Client: My target is small ribosomal subunit protein bS6 from Actinomycetota: MTKGGDAVLRQYELMTIHRPELTEGEYQQKVSELSEFLANQGAVNHETDSWGKRRLAYKIDHVSEGYYTVSRFESAPAAVDALRRVLSLADDVLRHKVVRPES

My starting design is a 74-residue minibinder: MSLREEMEEMVKEARKLIKLVKGADPEMAKKLEKMLKKLEEMAENFDEEGYEEFEFIYMRLVWRGKRALRLAAQ

Predicted complex (target, then binder):
Amino acid sequence: MTKGGDAVLRQYELMTIHRPELTEGEYQQKVSELSEFLANQGAVNHETDSWGKRRLAYKIDHVSEGYYTVSRFESAPAAVDALRRVLSLADDVLRHKVVRPES
Amino acid sequence: MSLREEMEEMVKEARKLIKLVKGADPEMAKKLEKMLKKLEEMAENFDEEGYEEFEFIYMRLVWRGKRALRLAAQ
Repeated sequence: MTKGGDAVLRQYELMTIHRPELTEGEYQQKVSELSEFLANQGAVNHETDSWGKRRLAYKIDHVSEGYYTVSRFESAPAAVDALRRVLSLADDVLRHKVVRPES
Repeated sequence: MSLREEMEEMVKEARKLIKLVKGADPEMAKKLEKMLKKLEEMAENFDEEGYEEFEFIYMRLVWRGKRALRLAAQ
């Protein structure tokens, strides 16, 4: 029996900046909700690194701080399209960016 | 501190990280050096509207570098 590779998953890096008004607990809940969303879209191998609150060098809406998160996951491209839409509508997300890492 | 000065400090921190990565994962260090050159160009040719992309590349560089050091320590 030959091994088949039916799904094409690609690696992506996600960066988000969340509003500083969130408590640490609220922030962690938002990150967990994103992880759940990605899992429901079929993403796997999700790694997250929370940098905590950092000063913004470029202010957004009079905000001078934000929670910085960097993560990596593997998914089909359609999951990334859905993720971008959700993040664009999230009131608590100041910035987001998703890219394919290039070697 | 001005935005440009903050960008220059971020470049300095990236250089320090890459020196550590070079000792642990030379192949990753080479990839990070390419990213560092891009950051250096952007800092030199400062454009405030380009800061978001600069920060993005910096965050990726730092995350990859820290990950490489973490994996080498296992």

Where does it sit?

Consultant: Its third helix lies across the target's strands, covering M15, W51, Y68 and V70, with charged E13, E47, R72 and R95 around them. Its first helix reaches the target loop at A57. All structures and outcomes here are computed, not measured.

Client: A colleague thinks E to I at position 6, in helix 1, with E to N at position 52, in helix 3, weakens binding. Is that true?

Consultant: No, predicted binding is comparable. Salt bridges to target R55 and R95 go, but I6 still touches target A57 and N52 hydrogen-bonds to R95. Neither bridge seems essential here. The starting design remains the baseline.

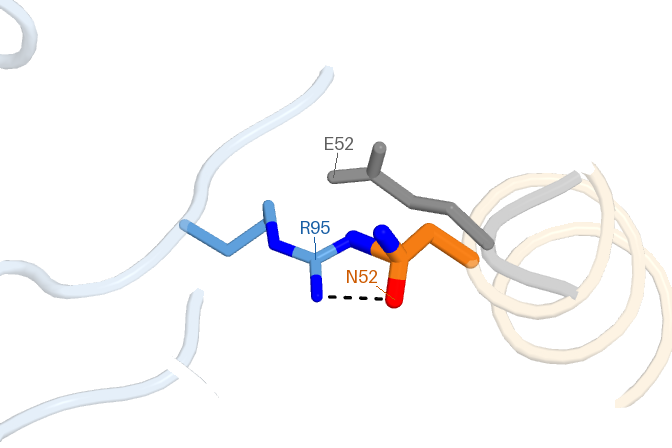
E to N at position 52 beside target R95, with the old side chain gray, the new one orange and target residues blue. Each close-up shows one of several predicted models, with close polar atoms joined by dashes; the description keeps to bonds found in a majority of the models.

Client: Predict the consequence of Y to Q at position 51 with R to K at position 60, both in helix 3.

Consultant: Stronger engagement is predicted, making this the baseline. Position 51 moves from target A57 to Y58. Position 60 trades target E13, M15 and V99 for a backbone hydrogen bond to S103, while binder F54 and E55 gain contacts with the A57 loop. Either substitution could be responsible.

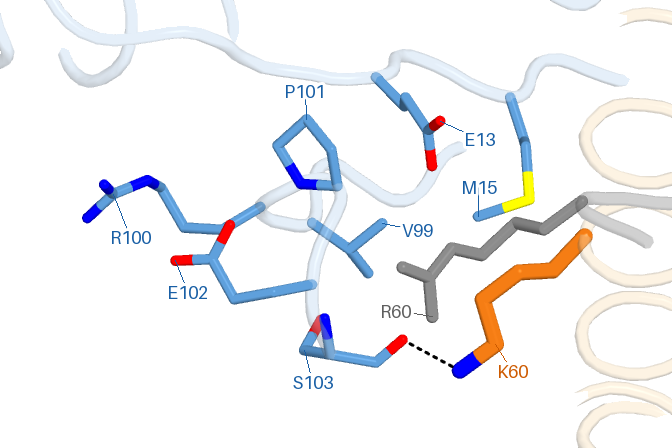
R to K at position 60, with target E13, M15, V99 and S103.

Client: After R to Y at position 64, late in helix 3, does the binder attach better?

Consultant: No, it is predicted to attach less well. Arginine forms a salt bridge with target E13 and hydrogen-bonds to the backbone of R100, P101 and S103. Tyrosine keeps only E13, through packing and a hydrogen bond, which apparently falls short in this setting.

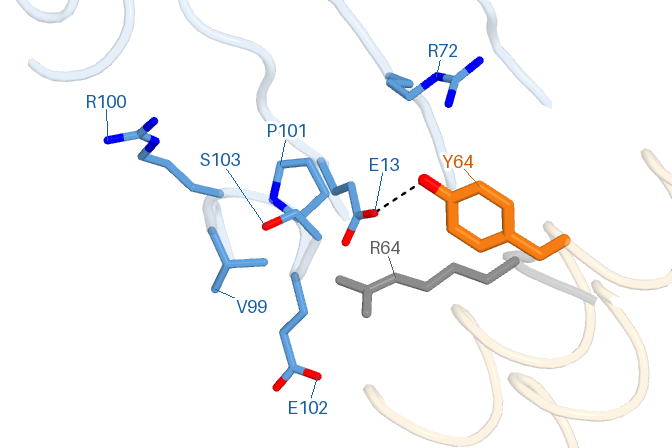
R to Y at position 64, with target E13, R100, P101 and S103.

Client: Is binding poorer with L to F at position 3, in helix 1, plus W to L at position 63, in helix 3?

Consultant: No, modelled binding is comparable, so the baseline stays. F3 adds target K59 to its loop contacts. L63 loses tryptophan's hydrogen bond to target E13 and its packing on D49 and R72, but rests against E13, V70 and S71. The large ring seems dispensable.

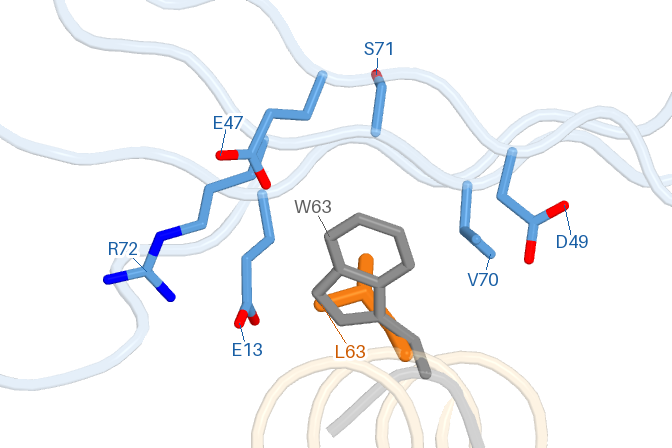
W to L at position 63, with target E13, D49, V70, S71 and R72.

Client: What do you expect from M to E at position 10, in helix 1, with E to W at position 55, in helix 3?

Consultant: Weaker engagement is expected. E10 swaps packing on target A57 for a salt bridge with R54. W55 lies against target W51, R54 and Y68, losing glutamate's hydrogen bonds to A57 and Y68. Both substitutions give up A57, which may be the cost.

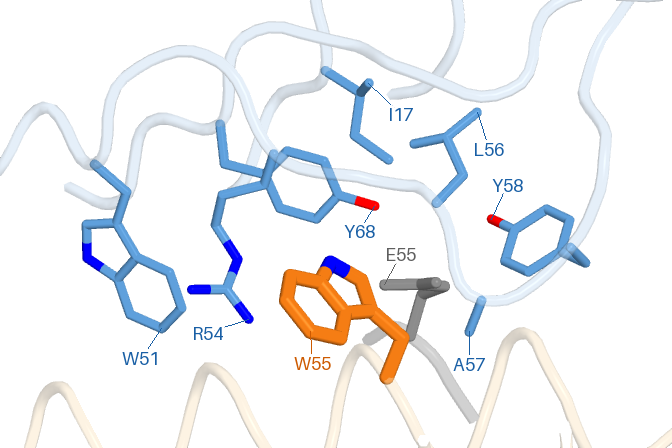
E to W at position 55, with target W51, R54, A57 and Y68.

Client: Does L to F at position 3 alone improve attachment?

Consultant: No, it is predicted to attach about as before. Phenylalanine keeps target A57 and Y58 and adds K59 and S64, but this extra loop contact brings no evident benefit. Leucine stays.

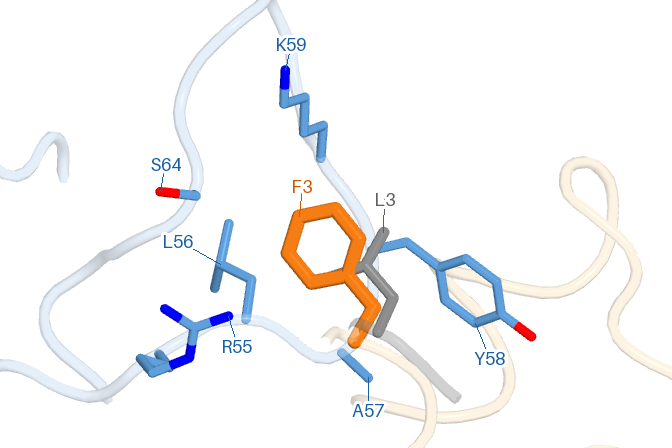
L to F at position 3, with target A57, Y58, K59 and S64.

Client: My colleague suspects that R to I at position 67, near the end of helix 3, weakens binding. Does it?

Consultant: Yes, predicted binding is weaker. Arginine pairs with target E47, despite lying near the positive R72. Isoleucine makes no lasting contact, suggesting that the salt bridge is worth more than relief from the repulsion.

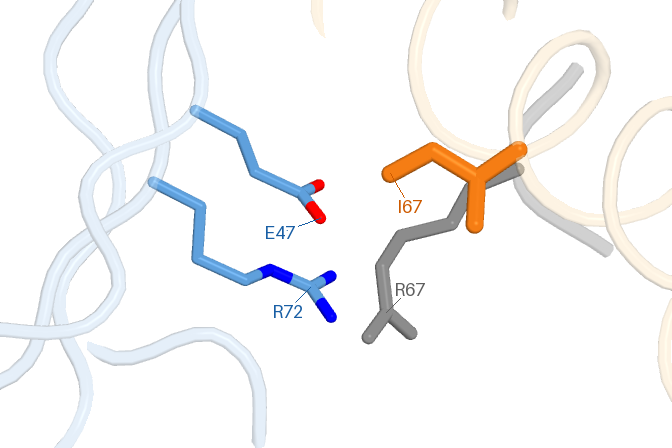
R to I at position 67, with target E47 and R72.

Client: Predict the effect of Y to N at position 58, midway along helix 3.

Consultant: Engagement is predicted to weaken. The binder's tyrosine packs against target W51, whereas the small, polar asparagine finds no steady partner. Binder M59 also loses target V70. The broad tryptophan ring probably needs a large neighbour to cover it.

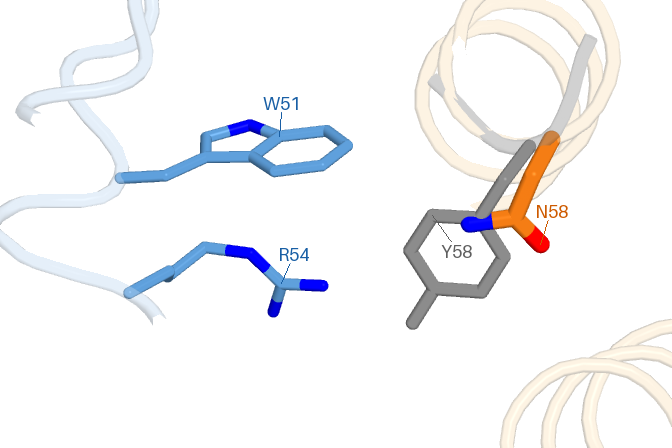
Y to N at position 58, with target W51 and R54.

Client: Is attachment better after Q to L at position 51 and M to F at position 59, both in helix 3?

Consultant: No, the prediction is far worse. In the baseline, Q51 touches target Y58, and M59 nestles among target M15, I17, W51, Y68 and V70. The variant cannot be placed reliably, so its contacts are unknown. A rigid ring may not fit where flexible methionine does, but neither substitution is isolated.

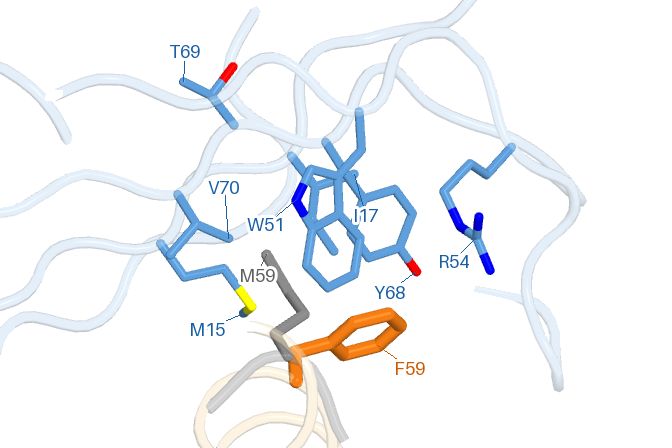
M to F at position 59, with target M15, I17, W51, Y68 and V70.

Client: Does the variant with E to M at position 55 bind more poorly?

Consultant: No, it is predicted to bind more strongly and becomes the baseline. Glutamate's hydrogen bonds to target A57 and Y68 give way to packing on Y68, and binder W63 gains target E47. Methionine may avoid the cost of partly burying a charge, without the bulk of the earlier tryptophan.

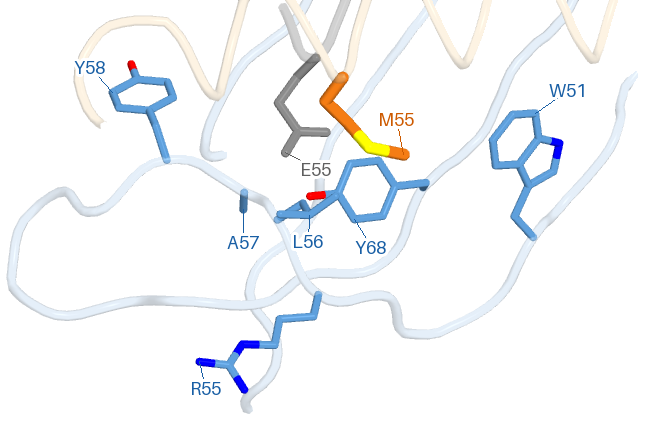
E to M at position 55, with target A57, Y58 and Y68.

Client: What follows from R to I at position 67 on this baseline?

Consultant: Much weaker engagement is predicted. The salt bridge to target E47 disappears again, and isoleucine only grazes R72. Binder W63 also loses E47. This strengthens the case for a positive charge here.

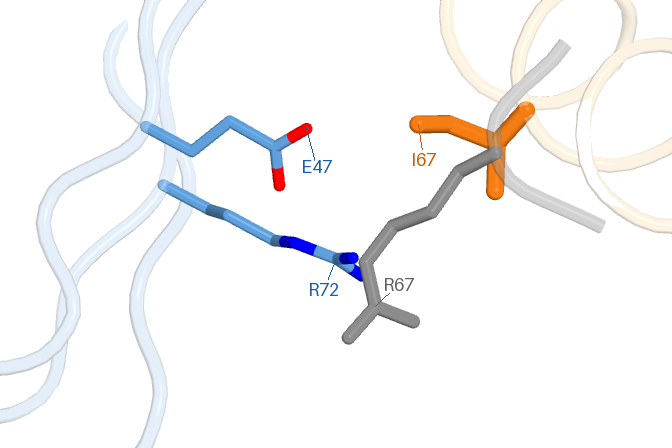
R to I at position 67, beside target E47 and R72.

Client: Does K to R at position 60 with R to Y at position 64 improve attachment?

Consultant: No, computed attachment is poorer. R60 forms a salt bridge with target E13, which lysine only brushes. Y64 hydrogen-bonds to E13 but gives up arginine's salt bridge and its bonds to the target's tail. The new bridge apparently cannot compensate.

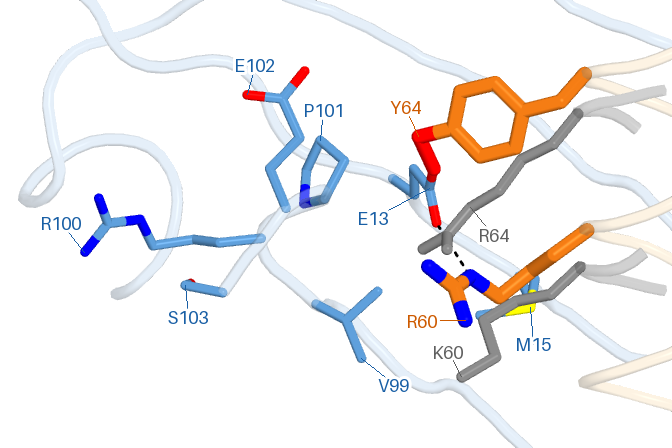
K to R at position 60 and R to Y at position 64, with target E13, M15 and P101.

Client: My colleague expects poorer binding from W to L at position 63 with R to Y at position 64. Is that so?

Consultant: No, predicted binding is stronger, and this becomes the baseline. The binder shifts its pose. L63 keeps target D49 and R72 and adds S71, releasing E13, E47 and V70. Y64 leaves the target's tail, hydrogen-bonds to Q11 and E13, and packs on R72. Binder K38, in helix 2, pairs with target E102. Neither substitution features in an earlier gain, so they seem to cooperate, perhaps because the smaller leucine lets tyrosine settle.

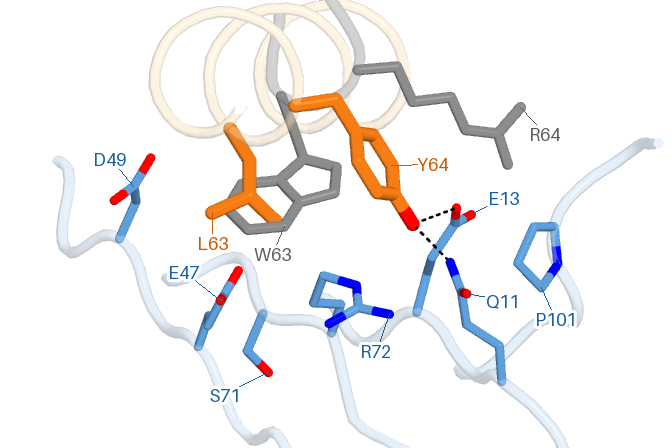
W to L at position 63 and R to Y at position 64, with target Q11, E13, D49, S71 and R72.

Client: Predict the consequence of L to F at position 3 with G to Y at position 50, early in helix 3.

Consultant: Weaker engagement is expected. F3 loses leucine's contact with target A57, and binder E53 loses its salt bridge to target K97. Neither residue at position 50 holds the target, so the contacts leave its role unexplained.

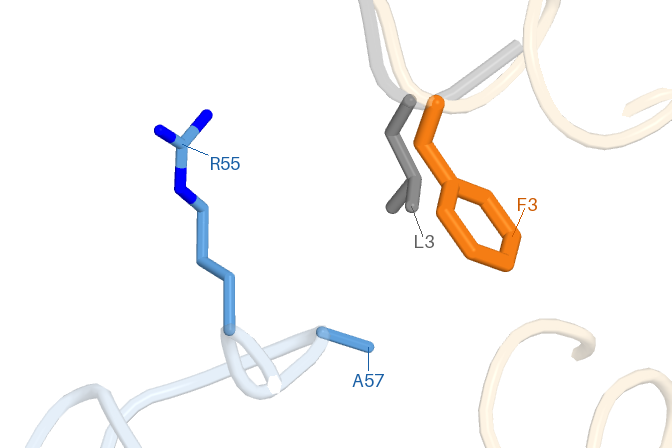
L to F at position 3, with target R55 and A57.

Client: Does the binder attach better after E to Q at position 6 and K to R at position 60?

Consultant: No, it is predicted to attach far less well. Neutral glutamine loses the salt bridge to target R55, while arginine pairs with target E13 as lysine does. Binder K38 also loses target E102. The charge at position 6 may matter more in this pose than at the start, though its share is uncertain.

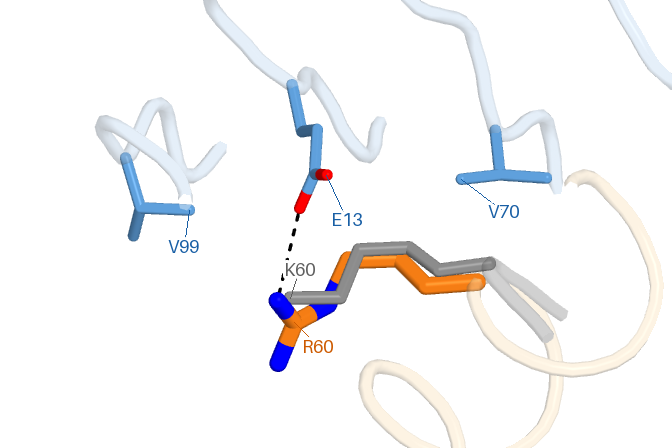
K to R at position 60, with target E13, V70 and V99.

Client: Is binding poorer with E to M at position 52 plus K to R at position 60?

Consultant: Yes, modelled binding is poorer. Methionine touches target I17, I60 and R95 but cannot keep glutamate's salt bridge with R95. Position 60 retains target E13, and the binder's K38 bridge goes again. Either substitution could account for the decline.

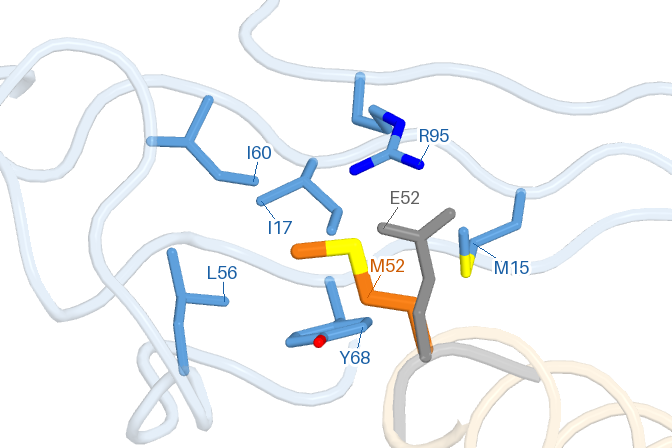
E to M at position 52, with target M15, I17, I60 and R95.

Client: What do you predict for K to R at position 60 alone?

Consultant: Weaker engagement is predicted, so lysine stays. Both residues pack on target E13 and form a salt bridge with it, and the variant even gains contacts elsewhere, so the contacts do not explain this. Arginine may also contribute to the previous two declines.

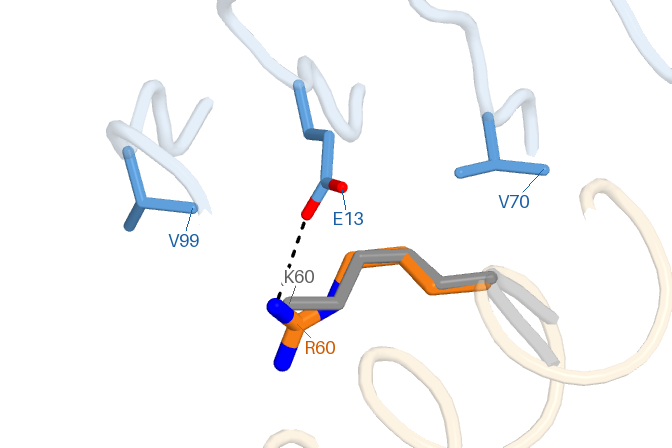
K to R at position 60, beside target E13, V70 and V99.

Client: Which design is best overall?

Consultant: The best predicted design is this one: MSLREEMEEMVKEARKLIKLVKGADPEMAKKLEKMLKKLEEMAENFDEEGQEEFMFIYMKLVLYGKRALRLAAQ

It carries Y to Q at position 51, E to M at position 55, R to K at position 60, W to L at position 63 and R to Y at position 64. Its predicted binding is far better than the starting design's, and its interface is modelled with confidence.

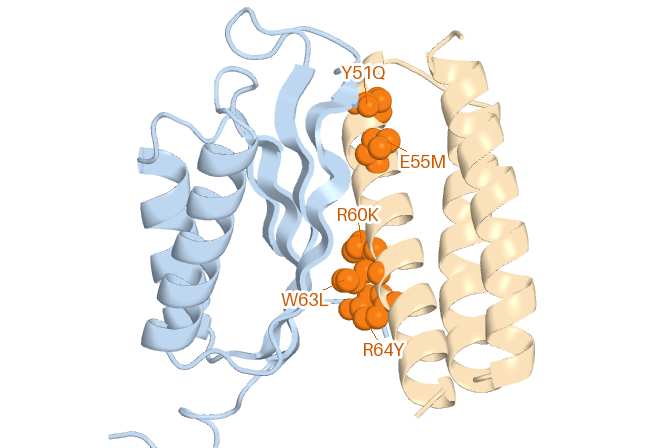
The final complex, with the target pale blue, the binder pale orange and side chains that differ from the start as orange spheres.

Client: What does this target want from a binder?

Consultant: The predictions favor a helix with a hydrophobic face: binder M55, F56, Y58, M59 and V62 covering target M15, W51, Y68 and V70. Complementary charges surround it, with binder R67 at target E47, K60 at E13, E52 at R95 and E6 at R55. Of these, the need for a charge is clearest at 67. Leucine at 63 and a hydrogen-bonding tyrosine at 64 are favored as a pair.

They disfavor isoleucine at 67, asparagine at 58, tyrosine at 64 beside tryptophan at 63, and arginine at 60 in the final pose. Bulky rings at 55 or 59 also look risky, although each appears only alongside another substitution, and a larger side chain at position 3 offers no predicted gain.